The target is the RNA-binding protein Hfq from Variovorax paradoxus: MSNKGQLLQDPFLNTLRREHVPVSIYLVNGIKLQGQIESFDQYVVLLRNTVTQMVYKHAISTIVPGRAVNFSAAENDDAAA

The starting antibody Fv, numbered sequentially along each chain, is: VH: QVQLVQSGAEVKKPGASVKVSCKAFGYKFGDHRIHWVRQAPGQGLEWVGWIHPADGKANYAQKFQGRVTMTRDTSISTAYMELSRLRSDDTAVYYCARGMQFQSLLDIWGQGTMVTVSS VL: DIQMTQSPSSVSASVGDRVTIACRASESVEELLNWYQQRPGKAPQLLIYAGSIRASGVPSRFSGSGSGTDFTLTINSLQPEDFATYYCQQLGFPYATFGGGTKLEIK

The predicted pose of the binder on its target:
């Protein structure tokens, strides 16, 4: 049994990463970061602009996409047909 | 289907405590905060606080500091809100709601639990 | 704490009307503002998030606009199911705050 999907998959974050969506990341301390999501795992998000920053998920209040995204329809790769 | 199912109505006397449960179905319980929001009869919505089920950390509205405790049991995907030293103005419907991680929104709400505080 | 002020507190309107509801924050919340609909006897439901993004399944007659401190919810061509109470909400660090609500009643 593999836990790989549970540890690495977040449909919202994955859509933002895959589609190169510009984002604003609001931290719990009030700091706003901007860039694109390069990658993420269960603990961190890597945010890229002129540099790449490691941002702990627990320090994030909100991620706001720069444009509307539809991750529920695209990410639900329903194999049952 | 994602849903939140709450415990039944409670009637309490002033000075007592109440513990409301909120059981999550259809998603990974540890991924999203559970918020608690109350609504007194005929009044608006009032945020009480949130708990993050993964680590049990909670954050409470200032008005409830010292009277509210939020806990969870991850083995049964259930969040709890306990409010102590109840007063008549704590009479309200108490909702739990899923706070989608990273989106700062409450997308799925429980059915509500009526808590009545009367002498 | 950030205070959220909604206006009007109530409005009477007819099916087919256009209604605009305002929400003002006591300090900037950037775009971090949500709108909820609550039908009588029911739990609230998310309508709009991040100021202007419609939640899944929400009809296009609902639109949100604004940023900073001043936000609006507009309902074009009211339907019978739209008669409800509407709440704005900021959900920023460290607290969340709801507006006082706007009750939309049938004329």
């Amino acid at each position: 049994m593999s836990n790989k999907g549970q540890l690495l998959q977040d449909p919202f974050l994955n859509t933002l990463r895959r589609e190169h969506v510009p984002v604003s990341i609001y931290l719990v301390n009030g700091i706003k970061l901007q860039g694109q999501i390069e990658s993420f795992d269960q603990y961190v998000v890597l945010l890229r602009n002129t540099v790449t920053q490691m941002v702990y998920k627990h320090a994030i209040s909100t991620i706001v996409p720069g444009r509307a995204v539809n991750f529920s329809a695209a990410e639900n790769d329903d194999a049952a047909a | 289907q994602v849903q939140l199912v709450q415990s039944g109505a409670e009637v309490k006397k002033p000075g007592a405590s109440v513990k409301v449960s909120c059981k999550a179905f259809g998603y990974k319980f540890g991924d999203h905060r559970i918020h608690w929001v109350r609504q007194a009869p005929g009044q608006g919505l009032e945020w009480v606080g949130w708990i993050h089920p993964a680590d049990g950390k909670a954050n409470y509205a200032q008005k409830f500091q010292g009277r509210v405790t939020m806990t969870r049991d991850t083995s049964i995907s259930t969040a709890y809100m306990e409010l102590s030293r109840l007063r008549s103005d704590d009479t309200a419907v108490y909702y739990c709601a899923r706070g989608m991680q990273f989106q700062s929104l409450l997308d799925i709400w429980g059915q509500g639990t009526m808590v009545t505080v009367s002498s | 704490d950030i205070q959220m002020t909604q206006s009007p507190s109530s409005v009477s309107a007819s099916v087919g009307d256009r209604v605009t509801i305002a929400c003002r924050a006591s300090e900037s919340v950037e775009e971090l503002l949500n709108w909820y609909q609550q039908r009588p006897g029911k739990a609230p439901q998310l309508l709009i998030y991040a100021g202007s993004i419609r939640a899944s399944g929400v009809p296009s007659r609902f639109s949100g606009s604004g940023s900073g401190t001043d936000f609006t919810l507009t309902i074009n061509s009211l339907q019978p199911e739209d008669f409800a109470t509407y709440y704005c909400q900021q959900l920023g660090f460290p607290y969340a705050t709801f507006g006082g609500g706007t009750k939309l009643e049938i004329k």

All structures and binding changes here are computational predictions, not measurements.

## Trial 1: CDR-H3 and CDR-L2

With leucine in place of H:Gln103 and lysine in place of H:Ser104 in the heavy chain, plus leucine in place of L:Ile53 in the light chain, the modelled interface improves. H:Leu103 keeps the contact with target Phe12, a natural partner for a nonpolar side chain. H:Lys104 hydrogen-bonds to target Ser61, where serine bonded to Thr62. L:Leu53 lies against target Pro65, Arg67 and Ala68, whereas isoleucine had no stable partner. The pose also shifts, so no single substitution can take the credit. This design becomes the reference on which further substitutions are made.

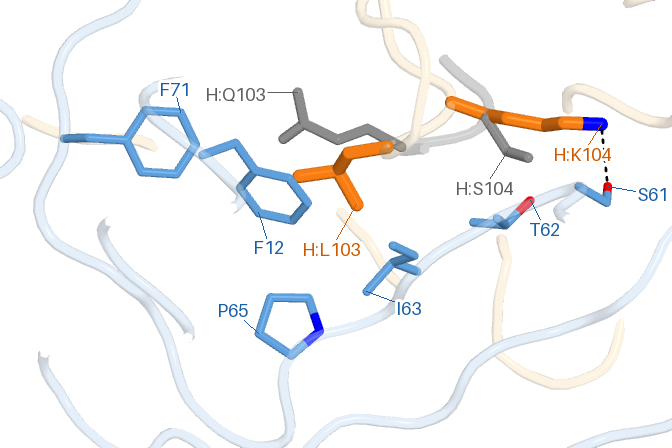
Leucine in place of H:Gln103 and lysine in place of H:Ser104 (old side chains gray, new orange), with target Phe12, Ser61 and Thr62 in blue. Each close-up shows one of several predicted models, with close polar atoms joined by dashes; the text follows the consensus of the predictions, so the two can differ.

## Trial 2: H:Arg33

Lysine in place of H:Arg33 raises predicted affinity slightly and is carried forward. Neither side chain steadily touches Hfq, and the H:Lys104 bond to target Ser61 disappears, so the contacts do not explain the gain.

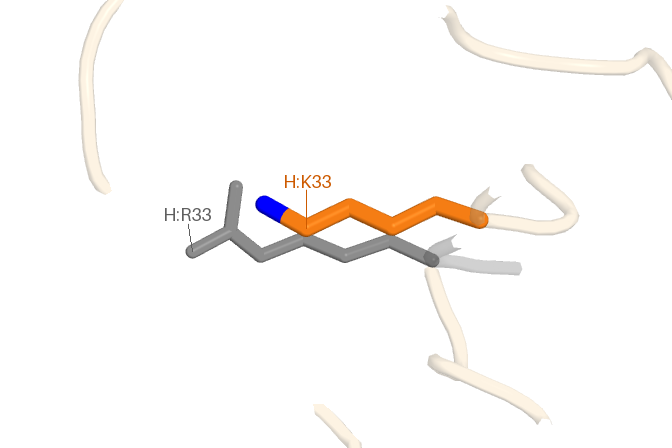
Lysine in place of H:Arg33, with no target residue close enough to show.

## Trial 3: CDR-H1 and CDR-L2

Threonine in place of H:Lys28, arginine in place of L:Ser52 and leucine in place of L:Ala55 are together predicted to be neutral. None of the old residues engaged Hfq consistently. Now L:Arg52 bonds to the backbone of target Gly66 and L:Leu55 meets Phe71, while L:Leu32 loses target Thr62. The new contacts bring no net benefit, and the reference stands.

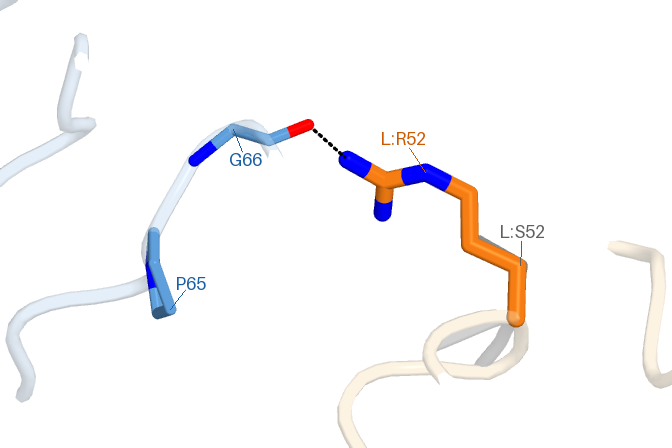
Arginine in place of L:Ser52, beside target Pro65 and Gly66.

## Trial 4: Contact residues in both chains

Valine in place of H:Met100, leucine in place of H:Phe102, isoleucine in place of L:Glu31 and serine in place of L:Leu53 send computed binding sharply down, and are discarded. The variant cannot be placed reliably on Hfq, so only the old contacts can be read. H:Met100 covered target Phe12 and Phe71, and H:Phe102 nestled among Phe12, Leu13, Lys57, Ile60 and Ile63. L:Glu31 hydrogen-bonded to target Tyr26, and L:Leu53 rested on Pro65 and Arg67. Disturbing them all probably removes too much support.

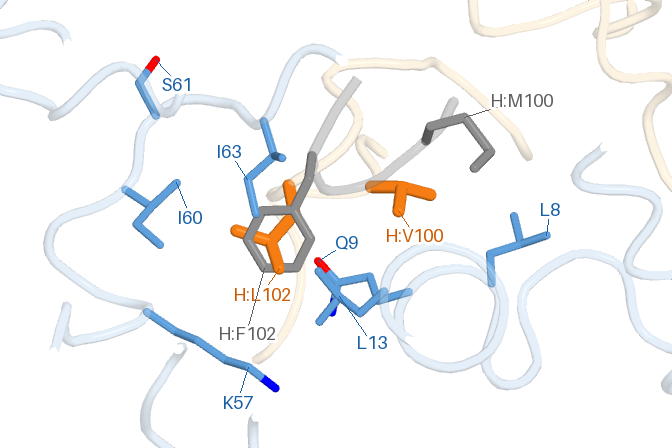
Leucine in place of H:Phe102 and valine in place of H:Met100, with target Leu13, Lys57, Ile60 and Ile63.

## Trial 5: L:Ser52

On its own, arginine in place of L:Ser52 is predicted to improve binding, and it joins the reference. Serine had no lasting contact, and the longer arginine only grazes target Pro65 and Gly66, which hardly explains the gain. The other substitutions in trial 3 apparently offset its benefit.

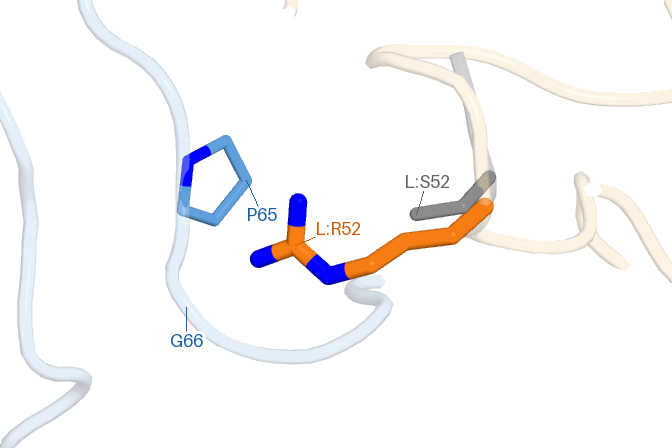
Arginine in place of L:Ser52, near target Pro65 and Gly66.

## Trial 6: Length at L:Glu30

Aspartate in place of L:Glu30 leaves predicted affinity about level and is not adopted. The shorter acid still lies against target Tyr26, suggesting that this contact does not need glutamate's reach. Some CDR-H3 packing is lost without evident cost.

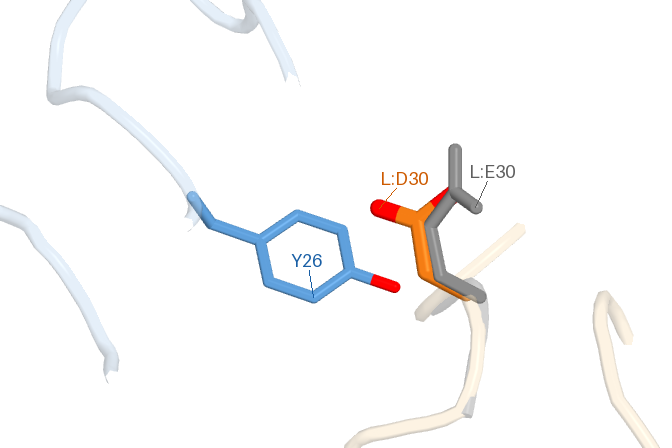
Aspartate in place of L:Glu30, beside target Tyr26.

## Trial 7: L:Gly51

With alanine in place of L:Gly51, the modelled interface deteriorates, so glycine stays. Neither residue has a steady target contact, but H:Leu103 and H:Leu105 lose target Phe71, and L:Glu31 stops packing against Tyr26. The effect looks indirect: glycine may permit a backbone shape or a close fit between loops that a methyl group disturbs.

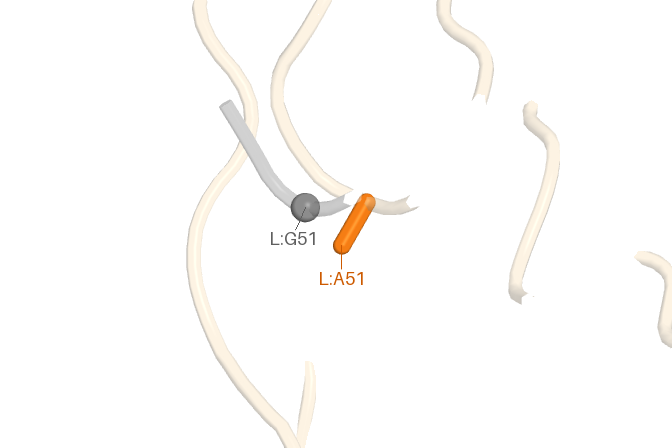
Alanine in place of L:Gly51, with no target residue near enough to draw.

## Trial 8: CDR-H1, CDR-H3 and CDR-L3

Threonine in place of H:Lys28, proline in place of H:Gln101 and valine in place of L:Leu91 make little difference to computed binding, and the reference is retained. Their contacts are all marginal. H:Thr28 skims target Asp78 instead of Gln6 and Leu7, H:Pro101 brushes Asp10 and Phe12 instead of Asp10 and Ser61, and L:Val91 just reaches Thr62. Such glancing contacts probably contribute little.

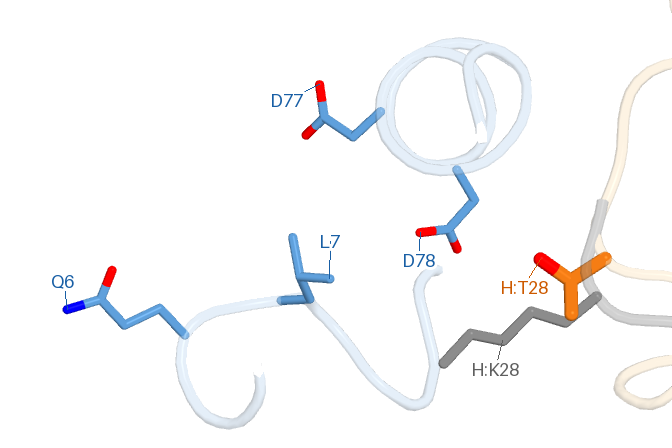
Threonine in place of H:Lys28, with target Gln6, Leu7, Asp77 and Asp78.

## Trial 9: Charge at L:Glu30

Glutamine in place of L:Glu30 is predicted to be neutral and is set aside. The amide rests on target Tyr26 as the acid did. Together with trial 6, this suggests that neither exact length nor negative charge is essential here.

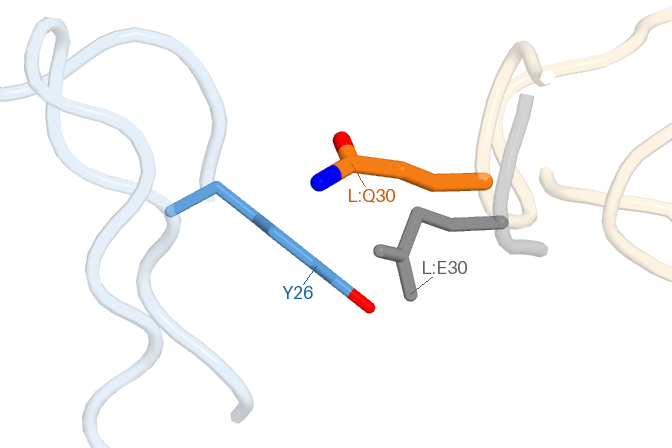
Glutamine in place of L:Glu30, next to target Tyr26.

## Trial 10: CDR-L1 and CDR-L3

With aspartate in place of L:Glu30, methionine in place of L:Gly92 and threonine in place of L:Ala96, predicted affinity holds steady, as does the reference. L:Asp30 keeps its packing on target Tyr26, hydrogen-bonds to it and forms a salt bridge with target Lys32. The other positions remain without stable contacts. Lost packing elsewhere, including H:Met100 on target Phe12, may cancel the polar gains.

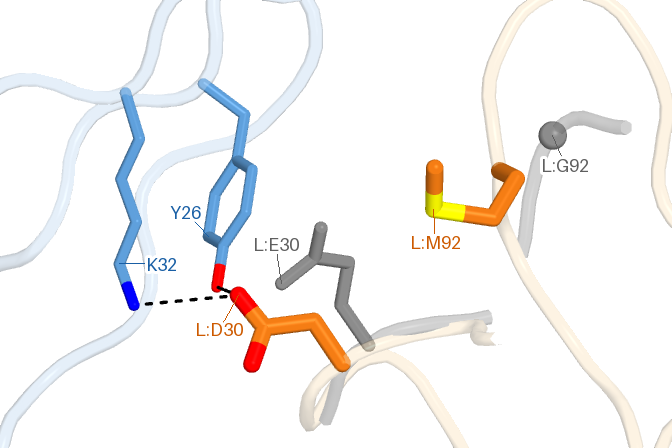
Aspartate in place of L:Glu30 and methionine in place of L:Gly92, with target Tyr26 and Lys32.

## Trial 11: CDR-H3, CDR-L1 and CDR-L3

Arginine in place of H:Met100, aspartate in place of L:Glu30 and threonine in place of L:Ala96 probably lower predicted affinity, and are not kept. H:Arg100 retains target Phe71 but trades Phe12 for salt bridges with Asp10 and Glu75. L:Asp30 stays on target Tyr26, and L:Thr96 finds no partner. Meanwhile H:Leu103 and H:Leu105 both leave target Phe71, a loss that may outweigh the new charge pairs.

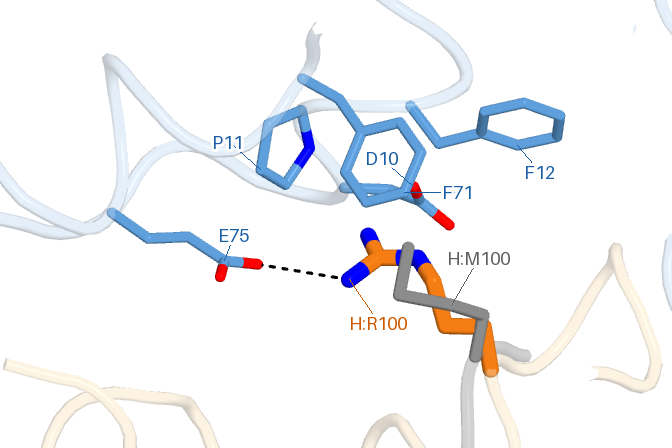
Arginine in place of H:Met100, among target Asp10, Phe12, Phe71 and Glu75.

## Trial 12: CDR-H3, CDR-L1 and CDR-L2

This trial combines arginine in place of H:Met100, tyrosine in place of H:Leu105, aspartate in place of L:Glu30 and tyrosine in place of L:Ala55. Computed binding goes up, giving a new reference. Where methionine touched target Phe12 and Phe71, H:Arg100 lies against Phe71 and pairs with Glu75, as suits a long side chain with a charged tip. H:Tyr105 only brushes Phe71, which leucine packed against. L:Asp30 keeps target Tyr26, and L:Tyr55, like alanine, has no steady contact.

The arginine and aspartate were also in trial 11, so the difference presumably comes from the tyrosines or from retaining L:Ala96. Notably, H:Leu103 keeps hold of target Phe71 this time.

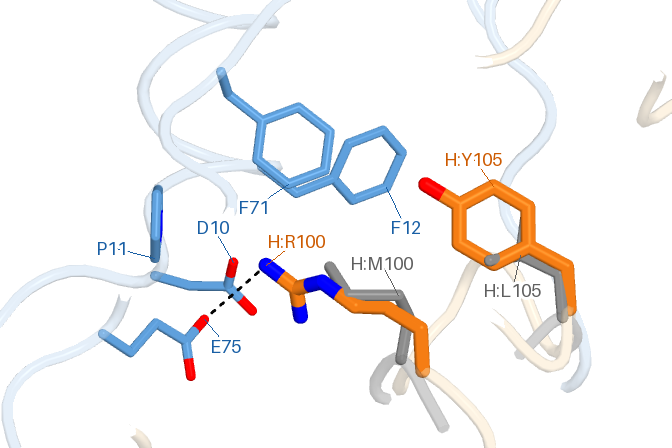
Arginine in place of H:Met100 and tyrosine in place of H:Leu105, with target Phe12, Phe71 and Glu75.

## Trial 13: CDR-H2 and CDR-H3

Aspartate in place of H:Lys57, threonine in place of H:Ala58 and leucine in place of H:Gln101 are predicted to be strongly deleterious, and are dropped. The CDR-H2 positions have no stable contacts before or after. H:Leu101 grazes target Asp10, as glutamine did, and also Leu7. The damage may be indirect, since H:Leu103, H:Lys104 and L:Leu32 lose their packing on target Phe71, Thr62 and Tyr26, respectively.

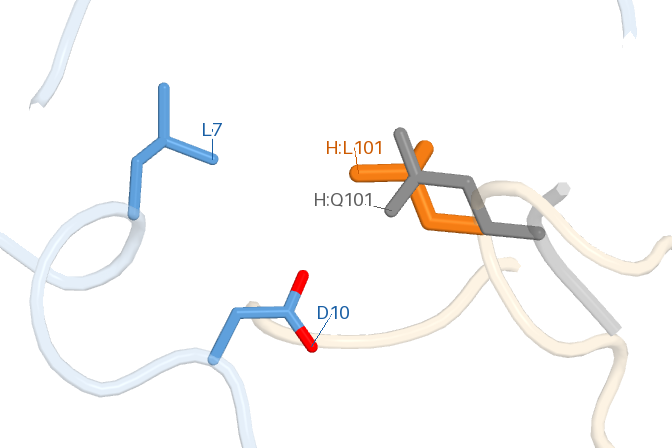
Leucine in place of H:Gln101, near target Leu7 and Asp10.

## Trial 14: Across the heavy-chain loops

With threonine in place of H:Lys28, asparagine in place of H:Asp55, threonine in place of H:Ala58 and proline in place of H:Gln101, predicted affinity falls, and the reference is unchanged. Only the proline reaches Hfq, adding a faint touch on Phe12 to glutamine's on Asp10. H:Arg98 and H:Arg100 lose their salt bridges to target Glu75, a plausible cost. Proline was tolerated in trial 8, so it cannot simply be blamed.

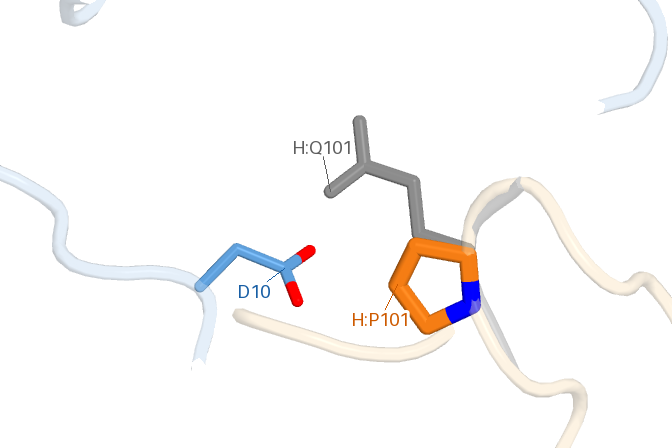
Proline in place of H:Gln101, beside target Asp10.

## Trial 15: H:Lys28

Histidine in place of H:Lys28 leaves computed binding essentially unchanged and is not taken up. Unlike lysine, the ring settles against target Asp78 and Ala79. These lie in Hfq's C-terminal tail, which may be too mobile to reward extra contact.

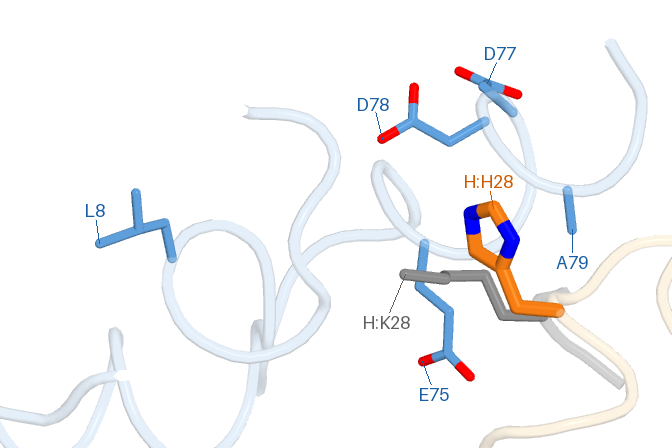
Histidine in place of H:Lys28, with target Asp77, Asp78 and Ala79.

## Trial 16: H:Gln101 and CDR-L2

Phenylalanine in place of H:Gln101, alanine in place of L:Gly51 and lysine in place of L:Arg52 are predicted to impair binding severely, and none is retained. H:Phe101 exchanges a light touch on target Asp10 for packing on Gln9. L:Ala51 has no steady partner, and L:Lys52 gives up arginine's brush with target Pro65 and Gly66. Elsewhere, H:Phe102 loses target Lys57. The alanine is suspect after trial 7, although the others may add to the loss.

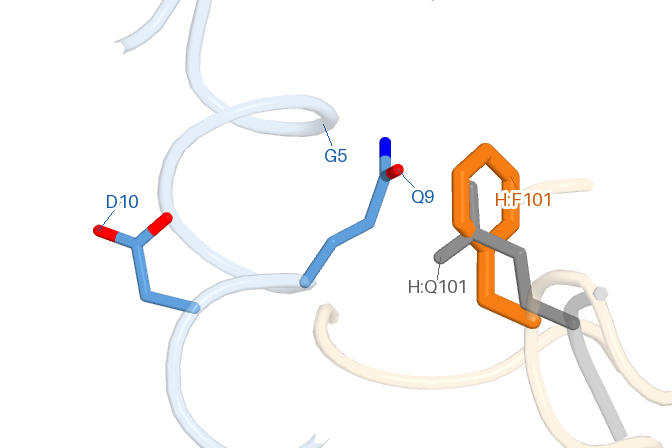
Phenylalanine in place of H:Gln101, with target Gly5, Gln9 and Asp10.

## Trial 17: H:Phe102

With methionine in place of H:Phe102, the modelled interface deteriorates greatly, so phenylalanine remains. Methionine preserves the backbone hydrogen bond to target Ile63, still meets Phe12 and Leu13, and picks up Ala81, but no longer packs against Lys57, Ile60 or Ile63. Its neighbours H:Arg100 and H:Leu103 also lose target Phe71. Hydrophobicity alone seems insufficient: the site appears to need the broad, rigid ring.

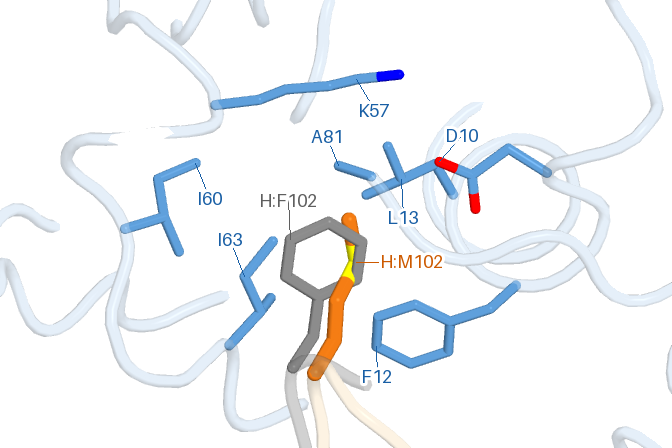
Methionine in place of H:Phe102, among target Phe12, Leu13, Lys57, Ile60 and Ile63.

## Trial 18: H:Lys57

Taken alone, aspartate in place of H:Lys57 is predicted to be neutral, and the reference stays. Neither residue holds a contact with Hfq. The steep loss in trial 13 therefore probably involves H:Thr58, H:Leu101 or the combination, rather than this charge reversal by itself.

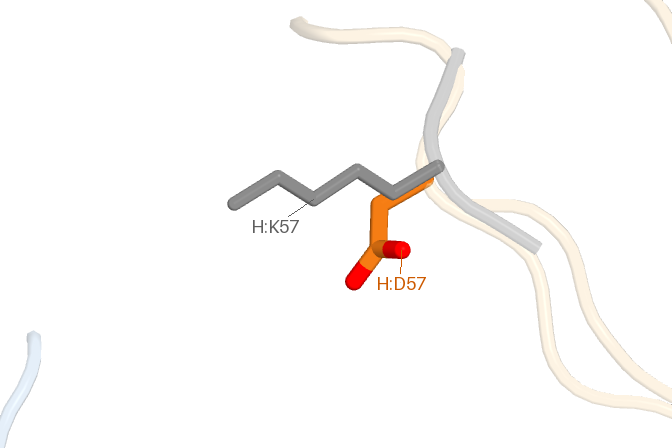
Aspartate in place of H:Lys57, with no target residue close enough to appear.

## What Hfq asks of a binder

The best design overall comes from trial 12, includes the substitutions of trials 1, 2 and 5, and has far better predicted binding than the start: VH: QVQLVQSGAEVKKPGASVKVSCKAFGYKFGDHKIHWVRQAPGQGLEWVGWIHPADGKANYAQKFQGRVTMTRDTSISTAYMELSRLRSDDTAVYYCARGRQFLKYLDIWGQGTMVTVSS VL: DIQMTQSPSSVSASVGDRVTIACRASESVDELLNWYQQRPGKAPQLLIYAGRLRYSGVPSRFSGSGSGTDFTLTINSLQPEDFATYYCQQLGFPYATFGGGTKLEIK

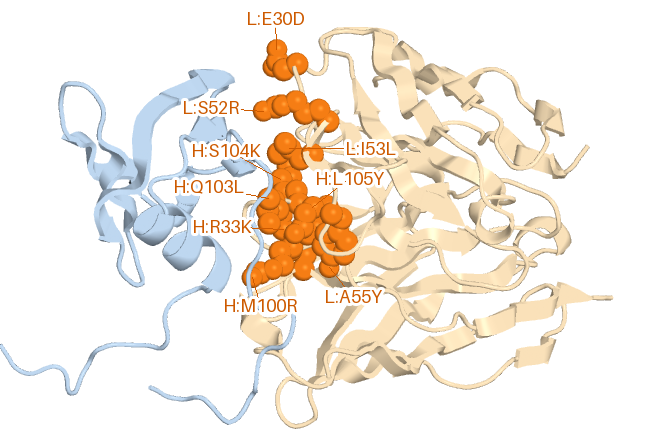
The whole final complex, with Hfq pale blue, the binder pale orange and side chains that differ from the start as orange spheres.

In this confidently modelled interface, the predictions favor an aromatic anchor at H:Phe102, set among target Phe12, Leu13, Lys57, Ile60 and Ile63 and bonded backbone to backbone with Ile63. Around it, the favored combination has nonpolar H:Leu103 on target Phe12 and Phe71, and long, polar H:Lys104 at Ser61 and Thr62. Positively charged H:Arg98 and H:Arg100 pair with target Glu75, although H:Arg100 is favored only in the set that includes H:Tyr105 and L:Tyr55.

In the light chain, L:Asp30, L:Glu31 and L:Leu32 gather around target Tyr26, with L:Glu31 supplying a hydrogen bond and the first position also accepting glutamate or glutamine. Hydrophobic L:Leu53 covers target Pro65, Arg67 and Ala68, joined on Pro65 by L:Tyr49, and L:Arg52 is preferred to serine at the rim.

The predictions argue against replacing the H:Phe102 ring or adding a side chain at L:Gly51 and, less directly, against changing H:Ala58 or H:Gln101. They give little reward for extra contacts with the far end of Hfq's tail, or for salt bridges gained while hydrophobic packing is lost.